The target is the molybdate transport system regulatory protein from Mangrovibacterium.

Target sequence: MKISSQNQLKGVIVAITEGMVNSEVDIELDNGMFIAAVITNSAVESLGLERDAAAFAFMKASNVMIGIGDFQVSARNVLPGKISAIKDGIVNSQVELDLGGGVKLTSVITKSSVDHLELAVGKEVSAIIKASSVVLGVE

Starting binder: DFEEFLERLSESDLRRTAKNFEYYFRYFLDSGNGSDEEKRRLRRRKRILKRARRRIEERERERERQ

Predicted starting complex, target first:
Amino acid sequence: MKISSQNQLKGVIVAITEGMVNSEVDIELDNGMFIAAVITNSAVESLGLERDAAAFAFMKASNVMIGIGDFQVSARNVLPGKISAIKDGIVNSQVELDLGGGVKLTSVITKSSVDHLELAVGKEVSAIIKASSVVLGVE
Amino acid sequence: DFEEFLERLSESDLRRTAKNFEYYFRYFLDSGNGSDEEKRRLRRRKRILKRARRRIEERERERERQ
Repeated sequence: MKISSQNQLKGVIVAITEGMVNSEVDIELDNGMFIAAVITNSAVESLGLERDAAAFAFMKASNVMIGIGDFQVSARNVLPGKISAIKDGIVNSQVELDLGGGVKLTSVITKSSVDHLELAVGKEVSAIIKASSVVLGVE
Repeated sequence: DFEEFLERLSESDLRRTAKNFEYYFRYFLDSGNGSDEEKRRLRRRKRILKRARRRIEERERERERQ
């Protein structure tokens, strides 16, 4: 399977909660962390998603926000990690997070944000991801 | 097993995993999601993680005294 996403996280579906139009699919990642996706009910059906099945979560690096310290946000997913690399571009910087247990995540933010937040390799941060920004796939 | 997996993590990785779970647990229960079985499974994990976090905090206090 080849998808043009910088982030491809593998896990197991642990819950599917059906709403009127959309369902929340909760996935336990290989490192024991949880991530939630909100997708249409028809997508759940067509992909054959069910509890205890393997699934992949894909997300654009530009949809991964970075937060520092303690905060409360409306985004469903907060994944704490440590910055393992920063790759500077002209306008944007690519920030790699180590979430532990071999799980990595990439965020793309402006260079000015990297400077303003004083991001550096080794800094403890959290990835912030909207559930509706998570795309699910199966093998 | 979940408890065995946690035992292999570094203290920092365990802290990160617990923080993510506490955030997930709060939002999951606030939305009214899940079956009774799923809720029991999550409550068991919450207890395991809480115990593990307590051990980390105790070690940190001991290091600060040294």

All structures were computed, and each gain, loss or tie in binding was a prediction, not a measurement.

## Round 1: L42A

L42A, in the binder's third helix, was predicted to impair binding severely. The leucine had packed against F34, an aromatic residue on a target strand. With alanine in its place, the complex could not be modelled with confidence, so there were no new contacts to interpret. The short side chain probably left F34 partly uncovered, and may also have weakened the binder's own packing. L42 was kept.

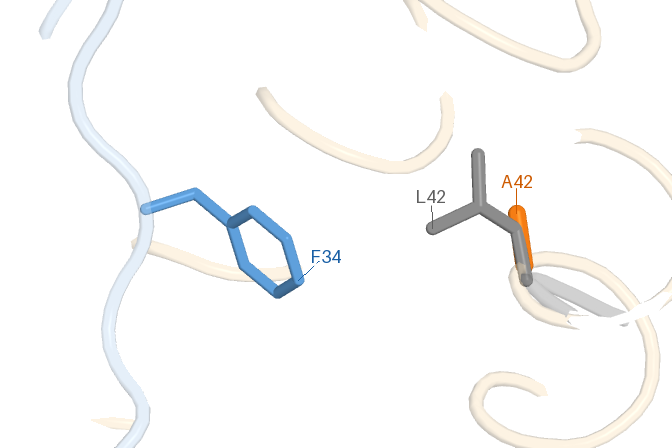
L42A beside target F34, with the variant overlaid on the earlier design's pose, the old side chain in gray, the new one in orange and target residues in blue. Throughout, dashed lines are the polar contacts of just the one model drawn; the text counts only contacts that most of the models share.

## Round 2: N20M

N20M, in the second helix, gave a far poorer predicted binder than the starting design. The asparagine had rested against target M33 and hydrogen-bonded to the backbone of target F34 and V78. The methionine variant had no reliable placement on the target. An asparagine amide can both donate and accept hydrogen bonds, and a longer, nonpolar side chain presumably could not replace that link between two strands. N20 stayed.

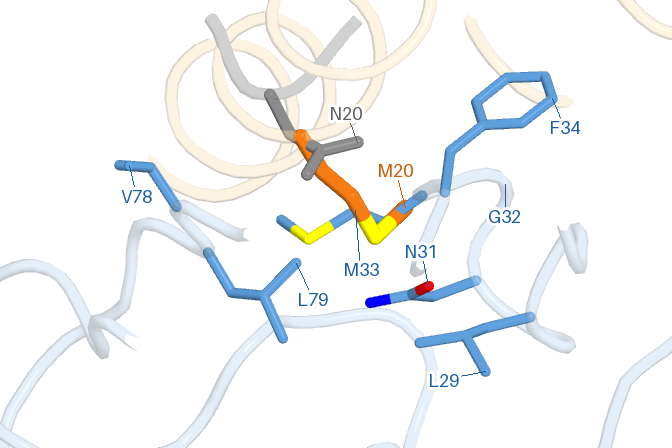
N20M overlaid on the earlier design's pose, among target residues including M33, F34 and V78.

## Round 3: Y23H

Y23H left predicted binding essentially unchanged. The tyrosine, on the second helix, had packed against target V78 and hydrogen-bonded to the backbone of V73 and A75 in a target loop. Histidine retained the packing and the bond to A75, while exchanging V73 for the backbone of R76. One polar ring apparently did the job about as well as the other. The starting design remained the running best.

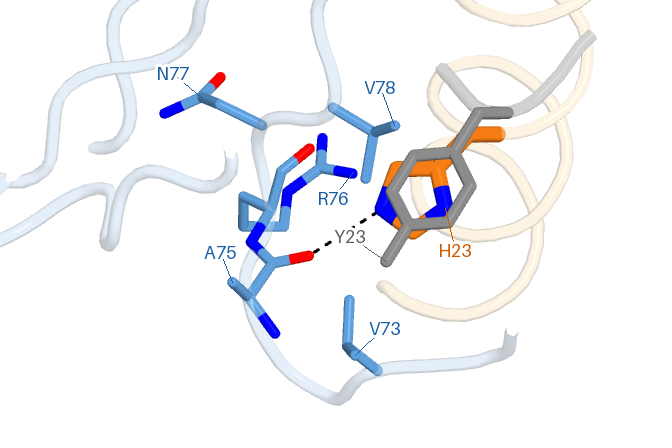
Y23H with target V73, A75, R76 and V78.

## Round 4: Y24F

The Y24F variant was predicted to bind more tightly. Binder Y24 had lain against target D26, F34 and R76, with a hydrogen bond to D26. Phenylalanine gave up that bond but kept the same neighbours, extended its packing to target I35 and A36, and formed a backbone hydrogen bond with R76. Removing the hydroxyl seemed to let the ring settle more closely onto the strands, which may have been worth more than the polar contact. Y24F became the running best.

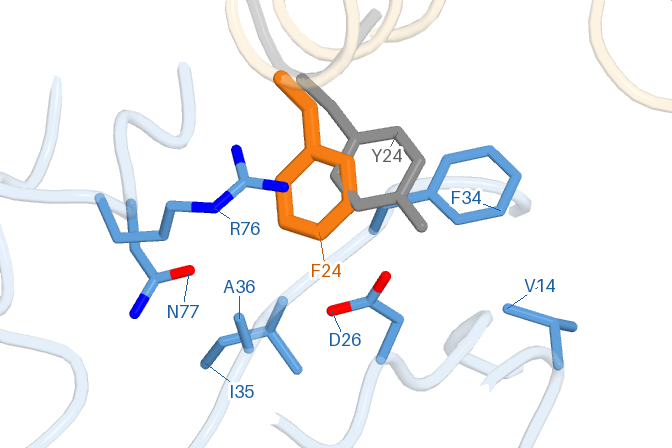
Y24F with target D26, F34, I35, A36 and R76.

## Round 5: Y23L

Y23L was predicted to impair binding relative to the running best. Leucine still packed on target V78, but it could not reproduce the tyrosine's hydrogen bonds to the backbone of target V73 and A75. Together with the histidine result, this suggested that the position needed a polar group able to reach the loop, as well as a surface to cover the valine. The mutation was dropped.

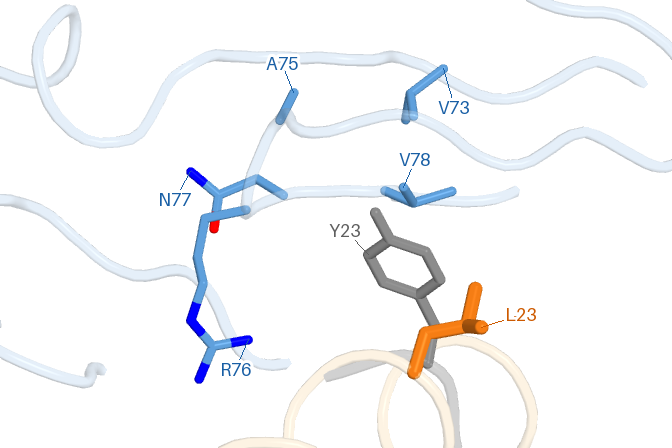
Y23L with target V73, A75 and V78.

## Round 6: R16A

R16A produced a better predicted binder. The arginine, in the second helix, had packed on target P80 and G81 and formed a salt bridge with target E124, but it also sat close to the positively charged target K82. Alanine kept only the contact with P80, while binder R45 regained packing against target F34. Relief of the repulsion from K82, or of the cost of ordering a long side chain, plausibly outweighed the lost salt bridge. R16A joined Y24F in the running best.

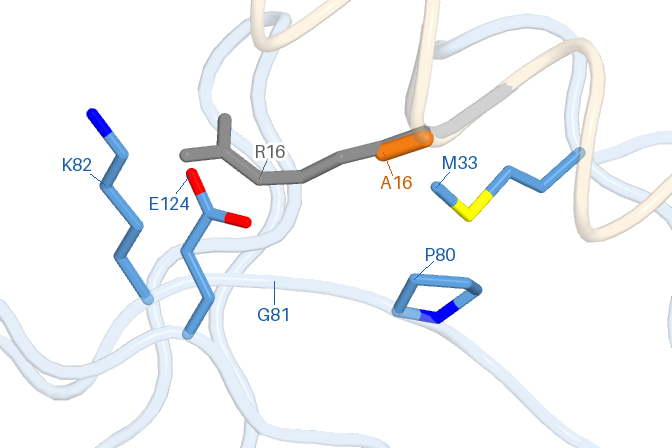
R16A with target P80, G81, K82 and E124.

## Round 7: Y23H

Y23H, now made on the R16A/Y24F design, was predicted to bind more weakly. Histidine again packed on target V78 and bonded to the A75 backbone, but this time it lost the bond to V73 without picking up R76. Binder K19 gained a hydrogen bond to the backbone of target G69, which evidently did not compensate. The looser hold on the loop could explain why a previously neutral mutation now carried a cost. Tyrosine was retained.

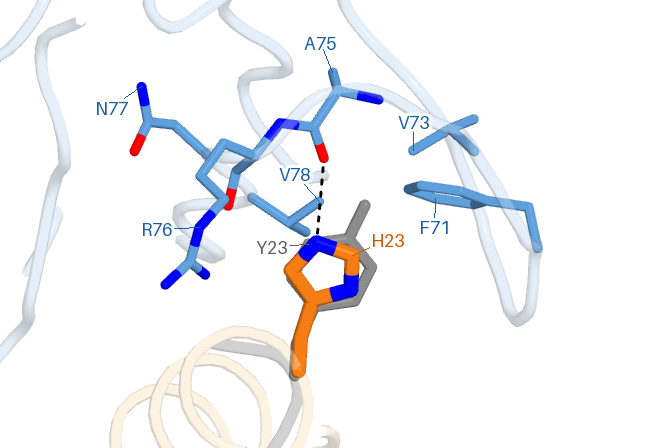
Y23H with target V73, A75, R76 and V78.

## Round 8: T17V

T17V was predicted to improve binding. The threonine, on the second helix, had only grazed target N31, G32 and M33, whereas valine packed against G32 and M33. Valine has nearly the same shape as threonine, with a methyl in place of the hydroxyl, and that probably suited the nonpolar surface around the methionine.

The rest of the interface also adjusted. In the binder's loop between the second and third helices, N33 gained a hydrogen bond to target E24, and the G34 backbone gained one to target T17. Binder Y23 bonded to the backbone of target F71 and released A75, while binder F24 lost contact with target I35 and A36. T17V was carried forward.

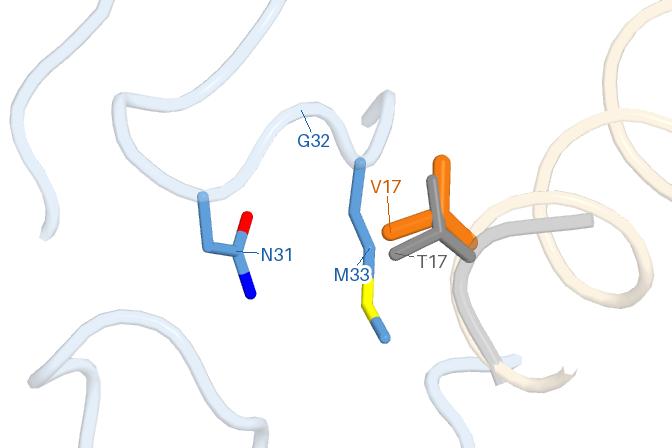
T17V with target N31, G32 and M33.

## Round 9: F5K/F21V/Y23H

The F5K/F21V/Y23H variant was predicted to bind more tightly than the running best. In the first helix, F5 had packed on target N31 and G32. Lysine instead formed a salt bridge with target E28, hydrogen-bonded to the L29 backbone and lay against target D30, a sensible match for this acidic patch. Binder V21 maintained the contact with target F34 that the larger phenylalanine had made. Binder H23 still packed on target V78, and bonded to the backbone of A75 and R76 where the tyrosine had reached F71.

Elsewhere, binder F2, D13 and L42 gained packing on target G32, G100 and V14, respectively, while binder K19 lost its salt bridge to target D70. No single mutation could be credited with the gain, and Y23H alone had been neutral or harmful in earlier backgrounds. All three entered the running best.

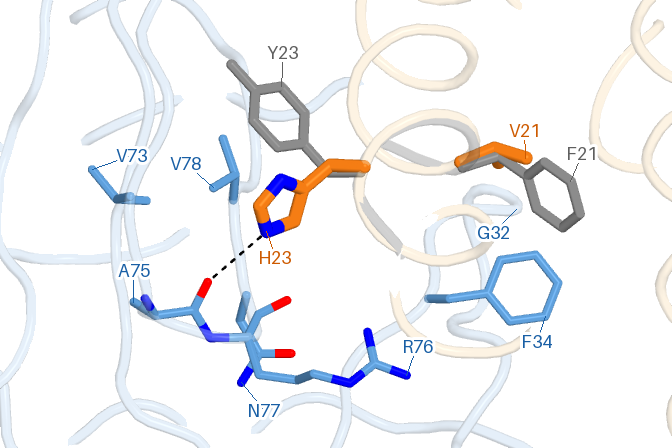
Y23H and F21V with target residues including F34, A75, R76 and V78.

## Round 10: A18K/F28K/R41S

A18K/F28K/R41S made a poorer predicted binder. Binder position 18 had no persistent contact with the target as either alanine or lysine. Binder F28, late in the second helix, had packed on target A15 and D26. Its replacement formed salt bridges with target E24 and D26, but also brought a positive charge near target R76. In the third helix, R41S removed both an unfavourable approach to target R51 and a salt bridge with target D52, leaving serine without a steady partner.

Binder H23 lost its bond to the R76 backbone and binder N33 lost its contacts with target T17 and E24, although binder F24 recovered I35 and A36. This round alone could not assign the loss to any one mutation, and none was kept.

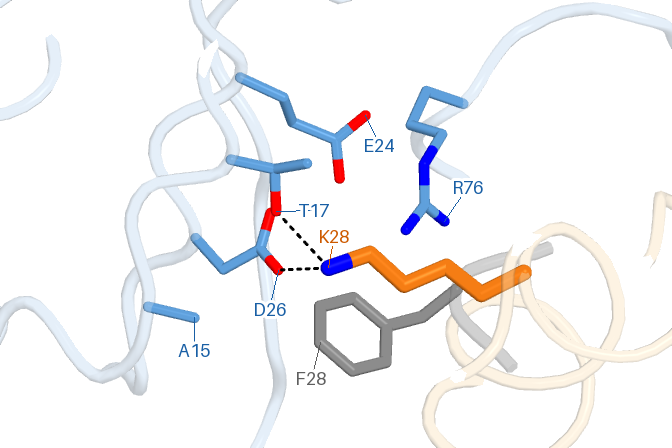
F28K with target A15, T17, E24, D26 and R76.

## Round 11: F2R

F2R was predicted to impair binding sharply. Near the start of the first helix, the phenylalanine had spread across target E28, G32 and F34. Arginine stayed against E28 and formed a salt bridge with it, but left G32 and F34, and the binder shifted on the target.

Binder K5 lost its own salt bridge to E28 and its bond to the L29 backbone, and binder H23 lost its bond to R76. Renewed contacts from binder K19 to target D70, and from binder F24 to target I35 and A36, did not make up the difference. The ring probably helped seat the first helix, whereas arginine may have competed with K5 for the same glutamate. F2 was kept.

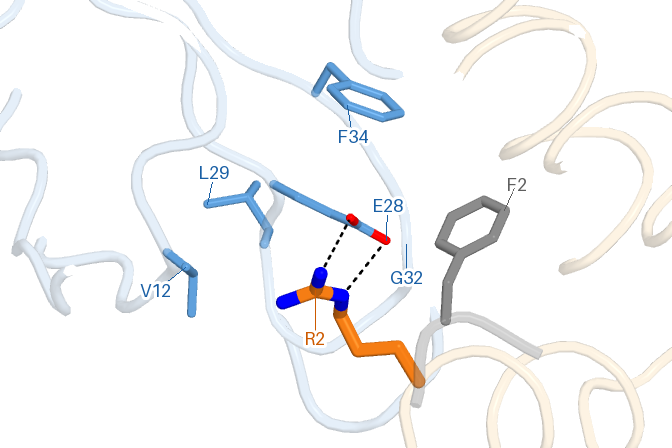
F2R with target E28, G32 and F34.

## Round 12: S31Q

S31Q made no appreciable difference to predicted binding. Neither serine nor glutamine, at the end of the binder's second helix, made a lasting contact with the target. A neutral result was consistent with exchanging one uncharged polar side chain for another outside the interface. The running best did not change.

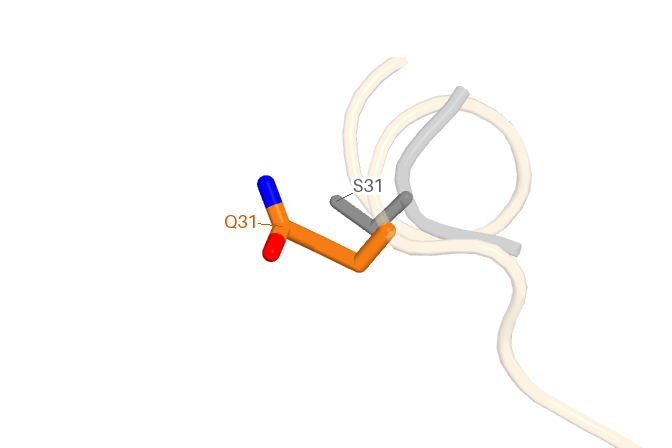
S31Q, with no target residue near enough to be drawn.

## Round 13: Y27T

With Y27T, the binder was predicted to bind more weakly. The tyrosine had packed against target R76. Threonine still touched the arginine and added a hydrogen bond to it, while binder L42 lost its packing on target V14. A broad aromatic ring may have supported the arginine better than a small polar side chain could, and threonine is also less favourable in a helix. Y27 was retained.

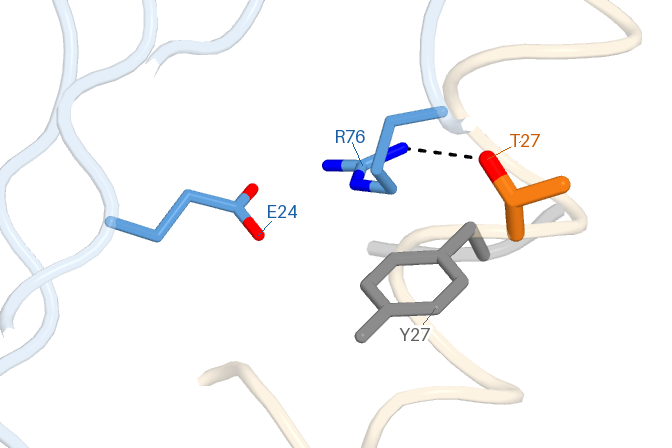
Y27T with target E24 and R76.

## Round 14: F28K

F28K on its own gave a much poorer predicted binder. The lysine formed salt bridges with target E24 and D26 and a hydrogen bond to target T17, but gave up the phenylalanine's packing on A15 and D26. The binder's neighbouring loop lost its bonds from N33 to target E24 and from G34 to target T17. Binder E38 no longer packed on target R51, though binder F24 regained I35 and A36.

The lysine appeared to sacrifice a useful nonpolar contact while taking over partners that the loop already satisfied. It was therefore a likely cause of the loss in round 10, where the accompanying mutations may have softened its effect. F28 stayed.

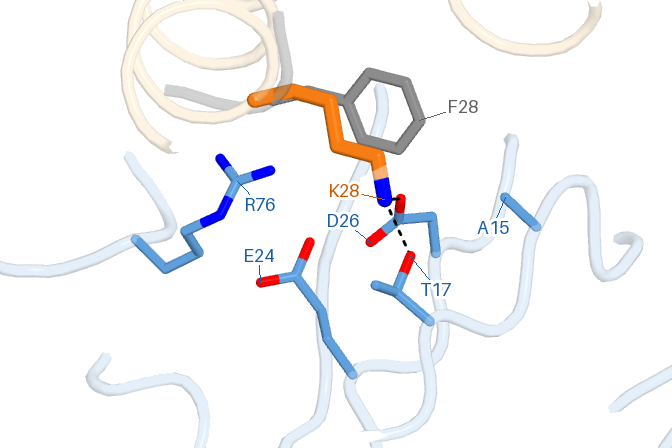
F28K with target A15, T17, E24, D26 and R76.

## Round 15: L9I

L9I was predicted to impair binding. The leucine, in the loop after the binder's first helix, had only brushed target N31, G100 and G101. Isoleucine made similarly marginal contact with N31 and G101. So small a difference at the interface did not explain the result, although branching closer to the backbone might have disturbed the loop. The mutation was not carried forward.

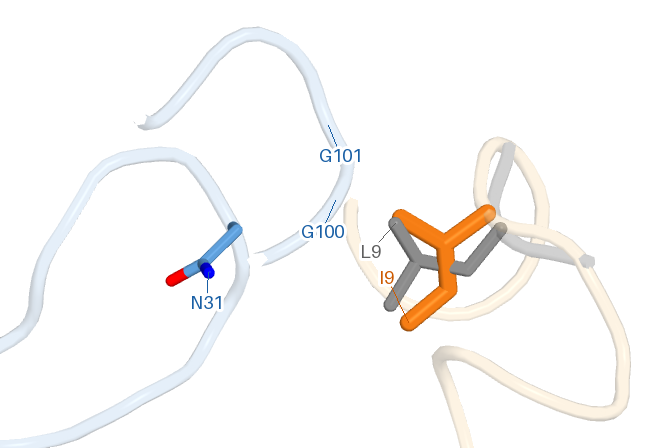
L9I with target N31, G100 and G101.

## Round 16: D30A

Predicted binding was about the same with D30A. This position in the binder's second helix had no stable target contact before or after the mutation, so its negative charge seemed to contribute little to recognition. The running best was left as it was.

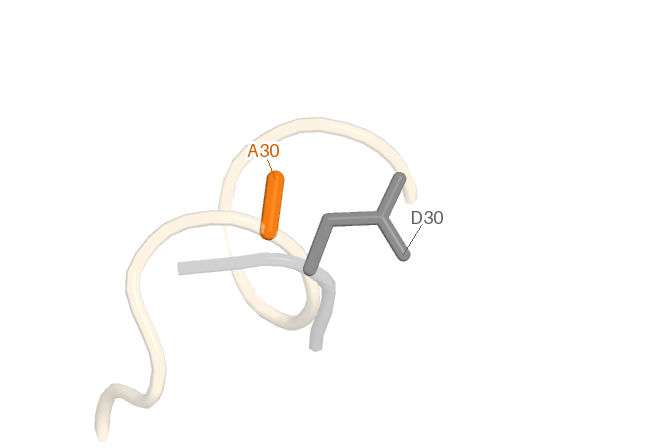
D30A, with no target residue close enough to be shown.

## The final design

The best design overall came from round 9 and carried F5K/R16A/T17V/F21V/Y23H/Y24F. It was predicted to bind far more tightly than the starting design, and its interface was modelled with confidence.

Final binder: DFEEKLERLSESDLRAVAKNVEHFFRYFLDSGNGSDEEKRRLRRRKRILKRARRRIEERERERERQ

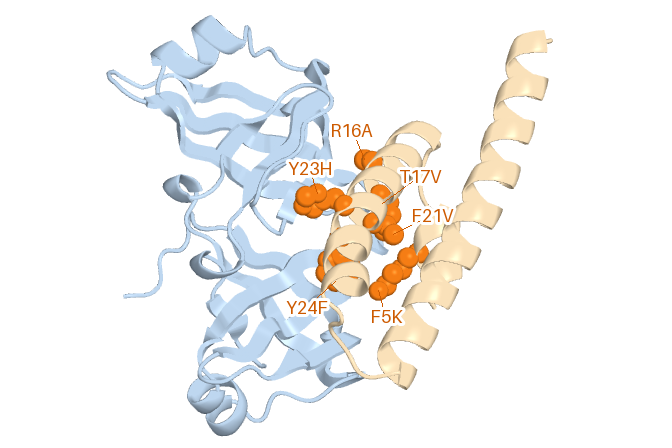
The whole final complex, with the target in pale blue, the binder in pale orange and the side chains that differ from the start as orange spheres.

## What this target wants from a binder

The predictions favoured nonpolar coverage of target F34 and the strands around it. Binder F2, V21, F24, F25 and L42 all packed on F34, while V17 covered target M33 and F28 covered target A15 and D26. The preferred side chains were aromatic rings at 2 and 28, leucine over alanine at 42, and hydroxyl-free residues at 17 and 24. Tyrosine at 27 also fared better than threonine against target R76.

Polar groups were favoured where they could reach the target's backbone. Asparagine at binder position 20 linked target F34 and V78. Position 23 suited a ring that could cover V78 and hydrogen-bond to the adjacent loop, with the merit of histidine against tyrosine depending on the background.

Charge pairs lay around this core, with binder K5 and R45 at target E28, and binder E37 and E38 at target R51, although none was tested in isolation. Near target K82, alanine at binder position 16 was preferred to arginine. Binder positions 30 and 31 tolerated the mutations tried, whereas L9 was better left alone despite its faint contacts. Above all, the predictions argued against trading a well-packed aromatic ring for a new polar contact: F2R, Y27T and F28K each gained a salt bridge or hydrogen bond, and each was predicted to bind more weakly.